The starting design is an 82-residue minibinder against a cupin domain-containing protein from Streptomyces spinoverrucosus. No experimental measurements enter here: structures and outcomes alike are computational predictions.

Target: MAPYAELSMSGYHGPNIKNISLRMMVDQLLGAQHHTVFVCEIAPKSGPGRAAKVHYHPFEEIYYFTSGGMRGTLDGKDEVIETGDLVWVGTDGTHGFVNERAEPACWVEVQSPIPPTSDAFFFPDDD

Starting binder: SKLSENKEMMKELAQLASKIIEIARKIVEENQKEKEKKGKKVKAIRIKIIDPEFQGPYDALANLLRKFIRDRRPLRLSELLQ

Co-folded model of the target and the binder:
Amino acid sequence: MAPYAELSMSGYHGPNIKNISLRMMVDQLLGAQHHTVFVCEIAPKSGPGRAAKVHYHPFEEIYYFTSGGMRGTLDGKDEVIETGDLVWVGTDGTHGFVNERAEPACWVEVQSPIPPTSDAFFFPDDD
Amino acid sequence: SKLSENKEMMKELAQLASKIIEIARKIVEENQKEKEKKGKKVKAIRIKIIDPEFQGPYDALANLLRKFIRDRRPLRLSELLQ
């Protein structure tokens, strides 16, 4: 399979989430009423502050990891996430990620319900 | 046609996604019942998946994504709606 780096991917490019790219596969533009489906990649050697800072939002997410792995904090618990793992994030569940490995981590993500288009992401460490 | 083929593939992706969500929610609900009994309900969790009922649909989804990328350049959603 061609690497995800060849996809036309949008990404988060702010101080709180960076080096994470996604390709939307199923969303409201295709007629989805209840959820989105996209492929996601976190760049290698993302280091502190180069990935997703711990955050939460009023919708749930399901990730299934298809390659690589990474470190995450899930509801305050540090985890090592590997290919073949499911990650569930409930409404207002805190989560954050960093990839310190030499290869990217990739997963398929589903969000439910469809996130609002505005800033529904909350970062407890921002003032 | 390739456009008709892409629309069919996207519909299958949506159907698999719906099935994956339903199964994953069931797994999480069962996990939360056990944690609630022990006073350990959580709002986010990592679960190593060994359940064939979940892995089957997810492997099918991954295979479709791999085929879509391999056989065609990725299409934007606006291109699929033409």

The binder's first two helices lie across the target's sheet, covering hydrophobic residues such as M25, I62 and Y64, while binder R25 forms a salt bridge with target E60. The binder's single strand pairs through its backbone with target L86 and W88. Each variant is compared with the parent sequence, the best design up to that point.

## Variant 1

The edits are A14->K, A17->F, Q55->E and R66->M. The alanines rest against target V26 and V37, respectively; Q55 and R66 have no stable partner. Interaction with the target is predicted to be strongly disfavoured. No reliable pose emerges; large side chains replacing interface alanines may crowd the sheet.

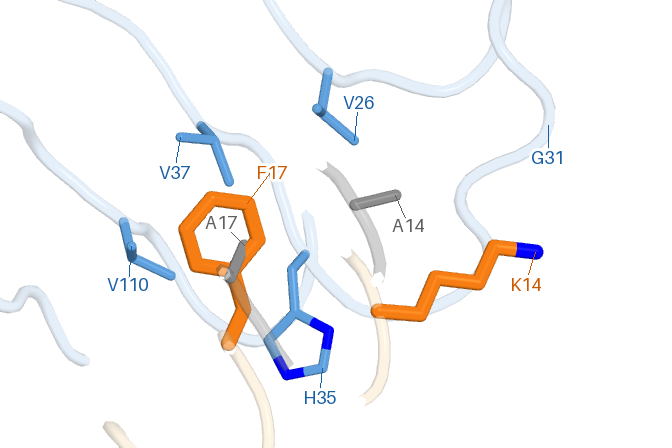
A17->F and A14->K near target V26, H35 and V37, with old side chains gray, new ones orange and target residues blue. These views use one predicted model apiece and draw its polar contacts as dashes; the text goes by what most predictions agree on, which may be fewer bonds.

## Variant 2

A44->I changes a strand residue nestled against target L74, D75 and V89, and I69->L one that grazes target M1 and Y4. This sequence is predicted to bind more loosely. Its placement is uncertain, perhaps because isoleucine overfills the alanine's space.

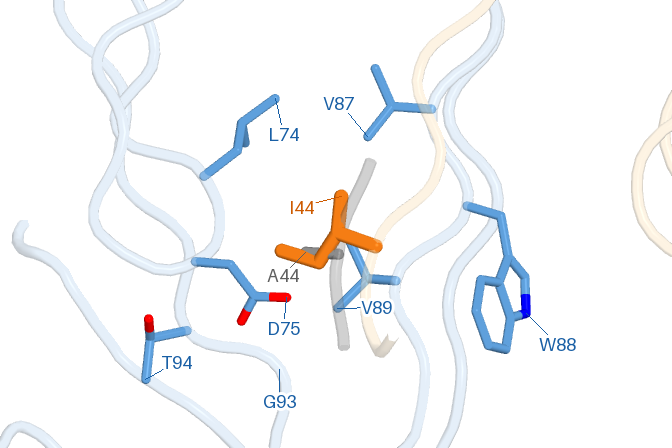
A44->I with target L74, D75 and V89.

## Variant 3

This combines I21->P, A44->T, L61->H and L77->V. I21 contacts target H35, I62 and V110, A44 sits as before, L61 brushes target V108, and L77 meets target L29 and L30. The variant is computed to perform far worse than the parent sequence. There is no dependable pose. A mid-helix proline, lacking a backbone NH, is one suspect.

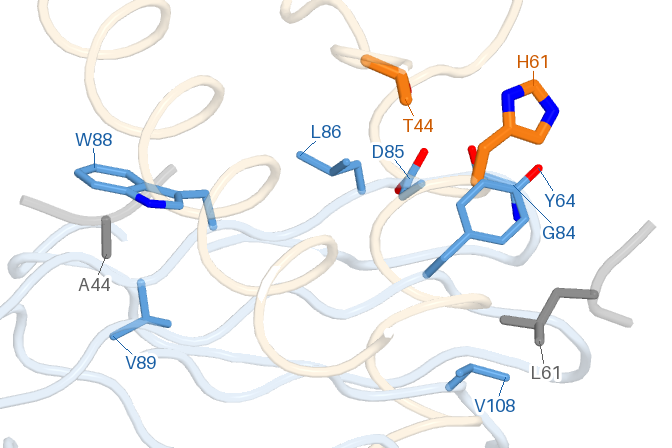
A44->T and L61->H, laid onto the earlier pose, with target Y64, V89 and V108.

## Variant 4

N6->E alters a first-helix residue with no lasting target contact. The predicted interaction is essentially unaffected. The glutamate finds no partner either, and the edit is not kept.

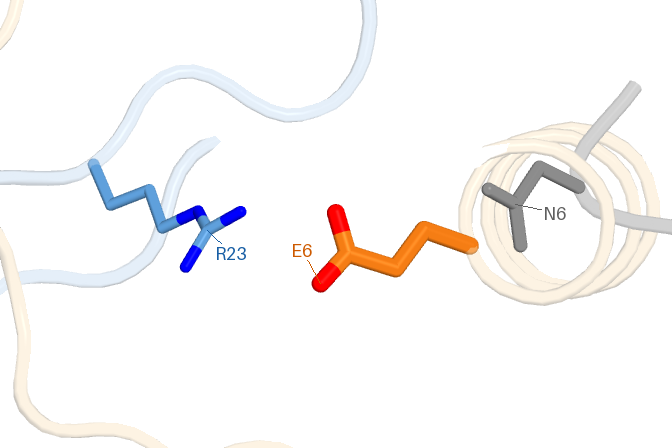
N6->E with target R23.

## Variant 5

L13->I, at a light contact with target M25 and V26, accompanies A44->T beside target L74, D75 and V89. Modelled binding is looser. Without a trustworthy pose, either newly β-branched side chain could be responsible.

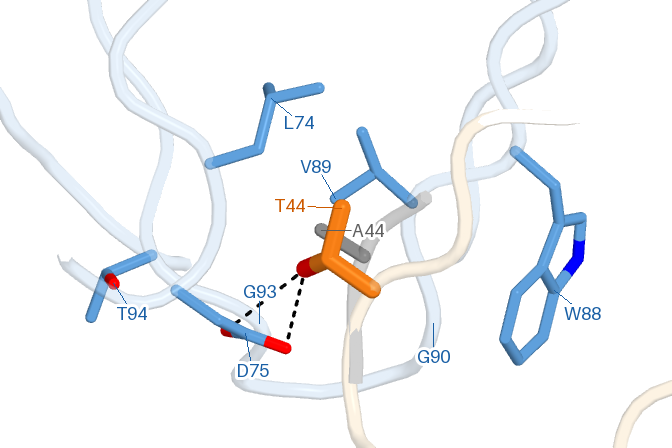
A44->T with target L74, D75 and V89.

## Variant 6

A24->V enlarges a residue lying against target I62. The variant is expected to perform on par with the parent sequence. Valine also reaches target L86 and W88, while binder R46 loses target V87, possibly an even trade. The starting design remains the parent sequence.

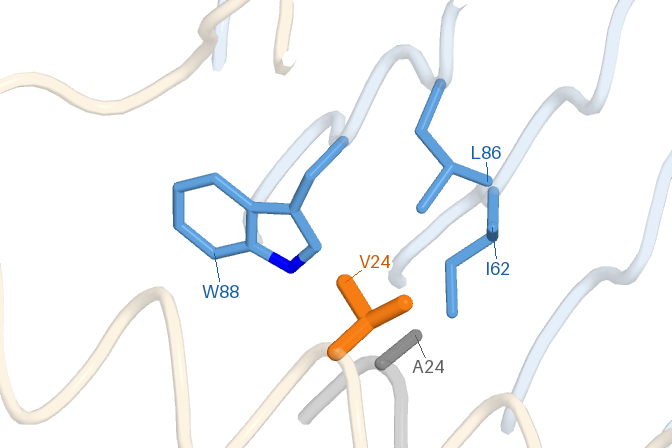
A24->V with target I62, L86 and W88.

## Variant 7

R46->W replaces an arginine that forms salt bridges with target E79 and D85 and hydrogen-bonds to the backbone of target V80. The computed interaction is disfavoured. The pose becomes uncertain, probably because a neutral indole cannot satisfy this acidic patch.

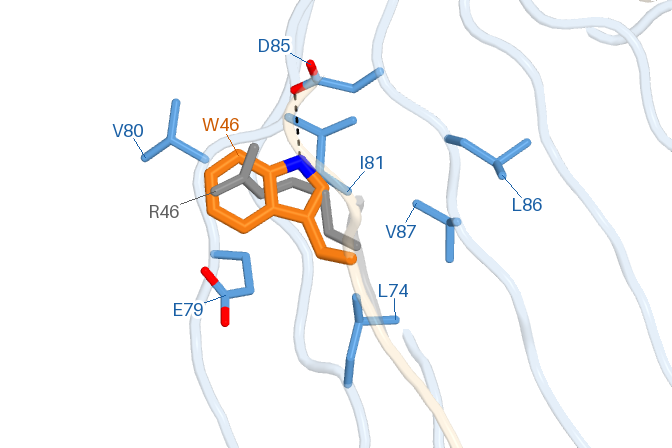
R46->W with target E79, V80 and D85.

## Variant 8

F68->L changes a second-helix residue resting on target M25. This sequence is predicted to bind more tightly and becomes the parent sequence. Leucine keeps the contact, and binder P74 gains target M24. The smaller side chain may let the helix settle more comfortably.

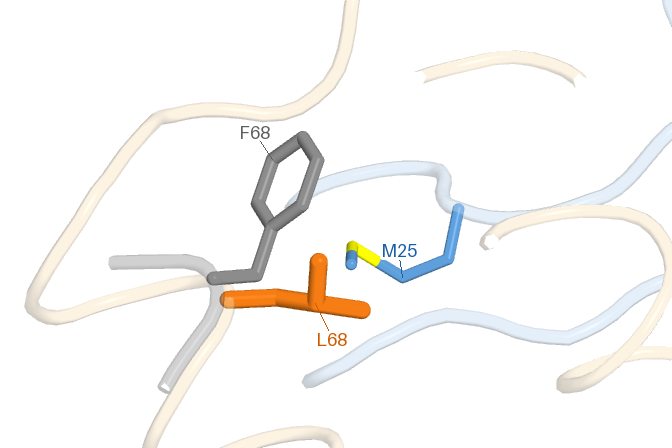
F68->L with target M25.

## Variant 9

A44->T, beside target L74, D75 and V89, is paired with I45->L, whose old residue meets target W88 through both backbone and side chain. The variant is modelled as worse than the parent sequence. Threonine hydrogen-bonds to target D75 and leucine retains W88, but the pose shifts and binder R46 loses some of its hold on target E79 and V80. Every enlargement of A44 has fared poorly, suggesting limited room, though none comes alone.

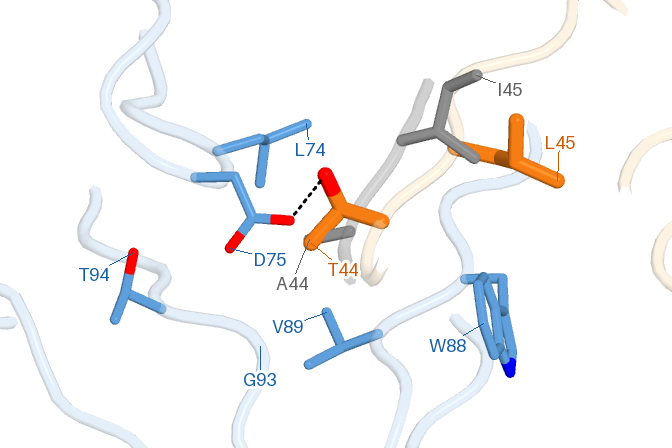
A44->T and I45->L with target D75, W88 and V89.

## Variant 10

A24->V returns with Y58->L. A24 now touches target I62 and L86, and Y58 leans on target Y64. Interaction is predicted to be favoured, and both edits carry forward. V24 adds target W88, L58 spans target Y64 and L86, and binder Q55 hydrogen-bonds to Y64. Since A24->V alone was neutral on an earlier background, leucine's fit to this hydrophobic patch is the likelier cause.

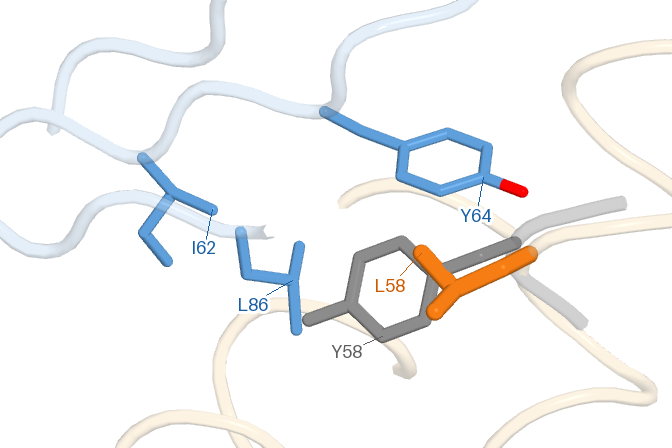
Y58->L with target I62, Y64 and L86.

## Variant 11

F54->L replaces a ring that has no consistent target contact. Computed binding is tighter, and the edit is kept. Leucine only skims target L86, but binder K48 gains a salt bridge with target D85 and binder I50 reaches target Y64. The benefit seems indirect, perhaps from better seating of the neighbouring strand and loop.

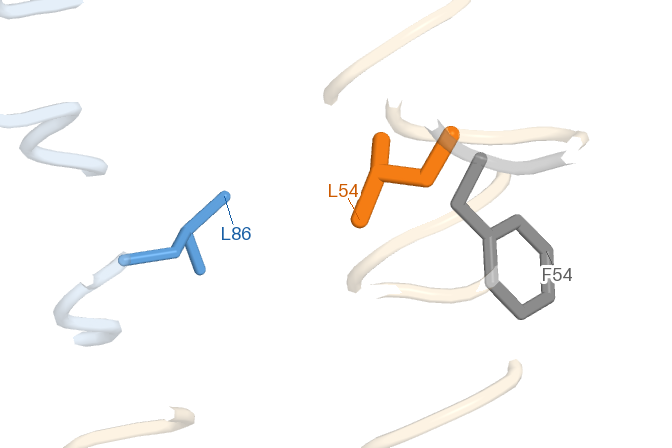
F54->L with target L86.

## Variant 12

I20->L changes a residue in marginal contact with target I62. The variant is expected to perform worse than the parent sequence. Leucine engages I62 more fully, but binder K48 loses its salt bridge, and binder I50 and Q55 lose target Y64. The local gain apparently costs more elsewhere.

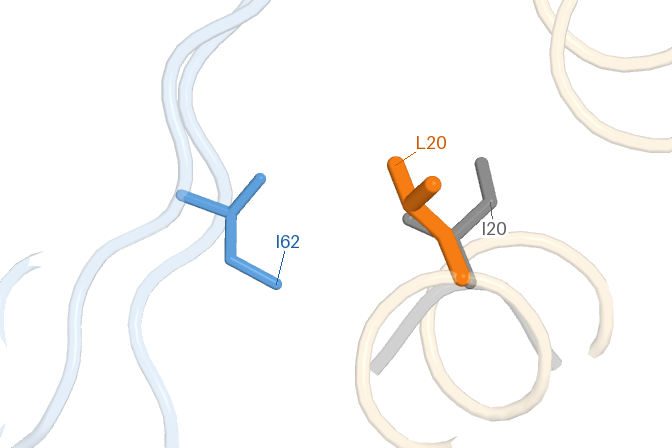
I20->L with target I62.

## Variant 13

The edits are L13->F and L77->I, where L13 rests on target V26 and L77 grazes target L29. The modelled interaction is strongly disfavoured. Phenylalanine adds target M25 and isoleucine has no stable contact, while binder V24 loses target L86 and the K48 salt bridge disappears. The ring may wedge the first helix out of position, though the edits are not separated.

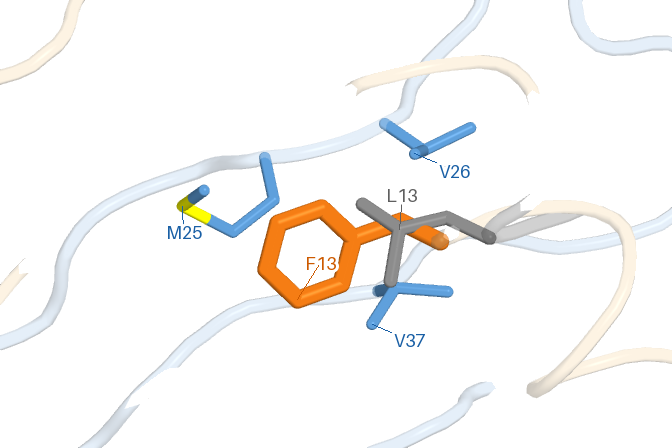
L13->F with target M25, V26 and V37.

## Variant 14

L58->Y restores the original tyrosine, alongside D59->E. L58 contacts target Y64 and L86, and D59 hydrogen-bonds to that same Y64. This sequence is predicted to bind more loosely. The pose moves and neither new residue holds the target, consistent with shorter side chains fitting better around Y64.

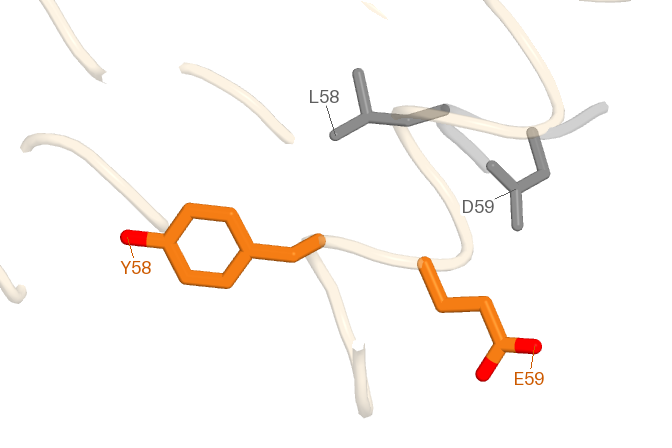
L58->Y and D59->E, with the old binder laid onto the new pose and no target residue close enough to draw.

## Variant 15

I47->W comes with I49->V. I47 meets target L86 through backbone and side chain, whereas I49 now lacks a steady partner. The variant is computed to outperform the parent sequence and replaces it. Tryptophan preserves the strand pairing and extends to target W88, while V49 makes no lasting contact. The added aromatic surface plausibly helps, although the valine could act indirectly.

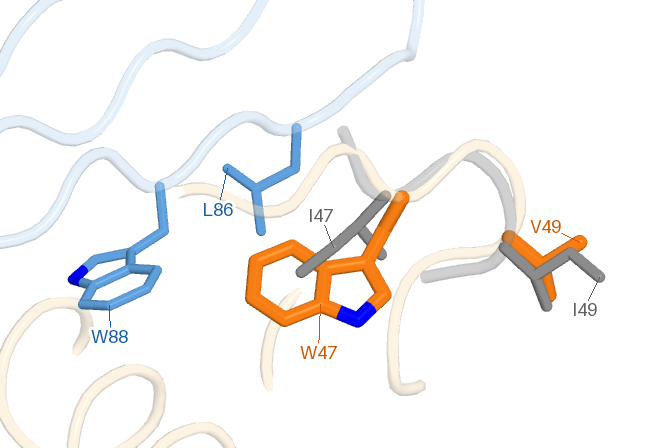
I47->W and I49->V with target L86 and W88.

## Variant 16

K48->N and L54->Q alter, respectively, the salt bridge to target D85 and a slight contact with target L86. Interaction is predicted to be strongly disfavoured. Neither amide engages the target, the pose shifts, and binder A14 and A17 lose target H35. Giving up a charge pair and a hydrophobic side chain together probably unseats the binder.

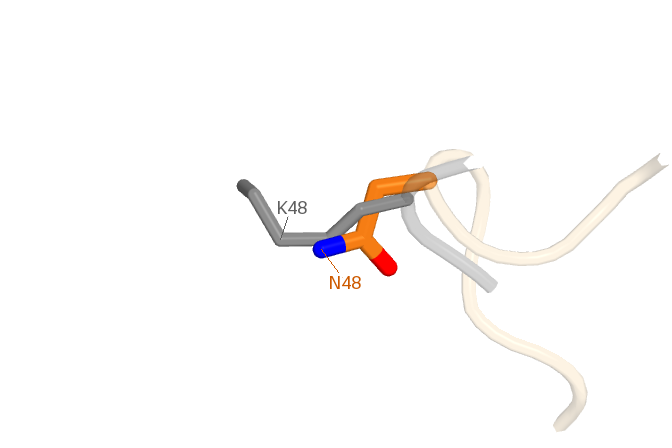
K48->N, with the old binder laid onto the new pose and no target residue close enough to draw.

## Variant 17

L77->A trims a third-helix residue that by now has no persistent target contact. Predicted binding is about as tight as before. Alanine touches target L29, while binder A17 loses target H35. A large side chain seems unnecessary here, but the edit is not kept.

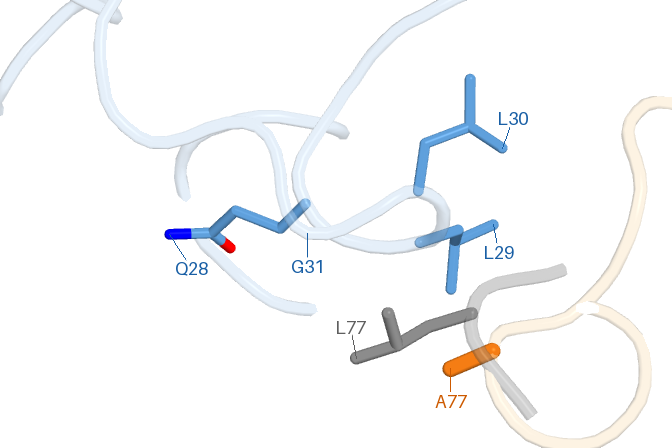
L77->A with target Q28, L29 and L30.

## Variant 18

The edits are A14->S, I21->H, W47->F and A62->V. A14's backbone hydrogen-bonds to target H35, and I21 contacts target H35, I62, V110 and S112. W47 covers target L86 and W88, and A62 touches target Y64. The variant is predicted to perform better than the parent sequence, and all four edits stay.

Histidine keeps H35 and I62 and adds a hydrogen bond to target E60, while valine extends to target T66. Phenylalanine retains L86 but gives up W88, and serine merely brushes target V26. Histidine looks well suited to this partly polar spot, but no edit can be credited individually.

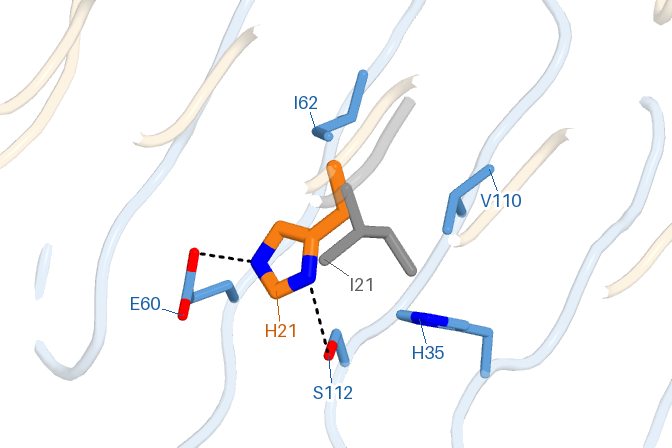
I21->H with target H35, E60 and I62.

## What the target wants

Variant 18 is the best design overall, predicted to bind far better than the start, with a confidently modelled interface.

Final binder: SKLSENKEMMKELSQLASKIHEIVRKIVEENQKEKEKKGKKVKAIRFKVIDPELQGPLDALVNLLRKLIRDRRPLRLSELLQ

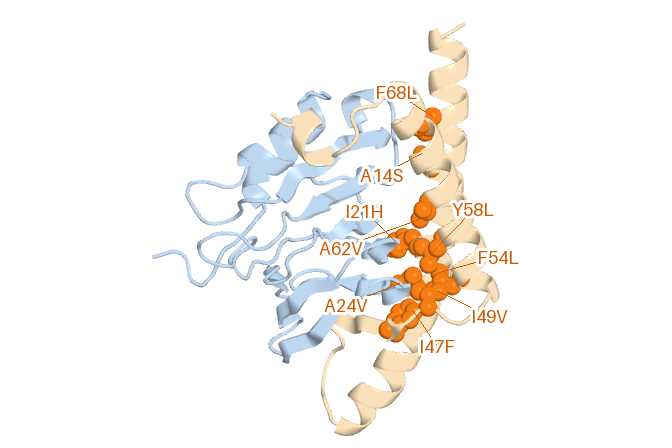
The final complex, target pale blue and binder pale orange, with side chains that differ from the start as orange spheres.

The predictions favour a binder strand that pairs with target L86 and W88, with a small residue at binder position 44, an aromatic at 47, and arginine at 46 facing target E79 and D85. Lysine at 48 also appears useful, although in the final model it bonds to the backbone of target T83 instead of D85.

On the helices, they favour moderate aliphatic side chains: binder V24, L58 and V62 over the patch formed by target I62, Y64 and L86, L54 at its edge, and L65, L68 and I69 around target M25. Binder H21 and R25 supply polar partners for target E60.

The predictions argue against aromatics at binder positions 46, 54, 58 and 68, and against leucine at 20. Less certainly, since these edits come in combinations, they discourage bulk at 13, 14, 17 and 44 and proline at 21. An extra local contact does not appear worthwhile when it disturbs the rest of the interface.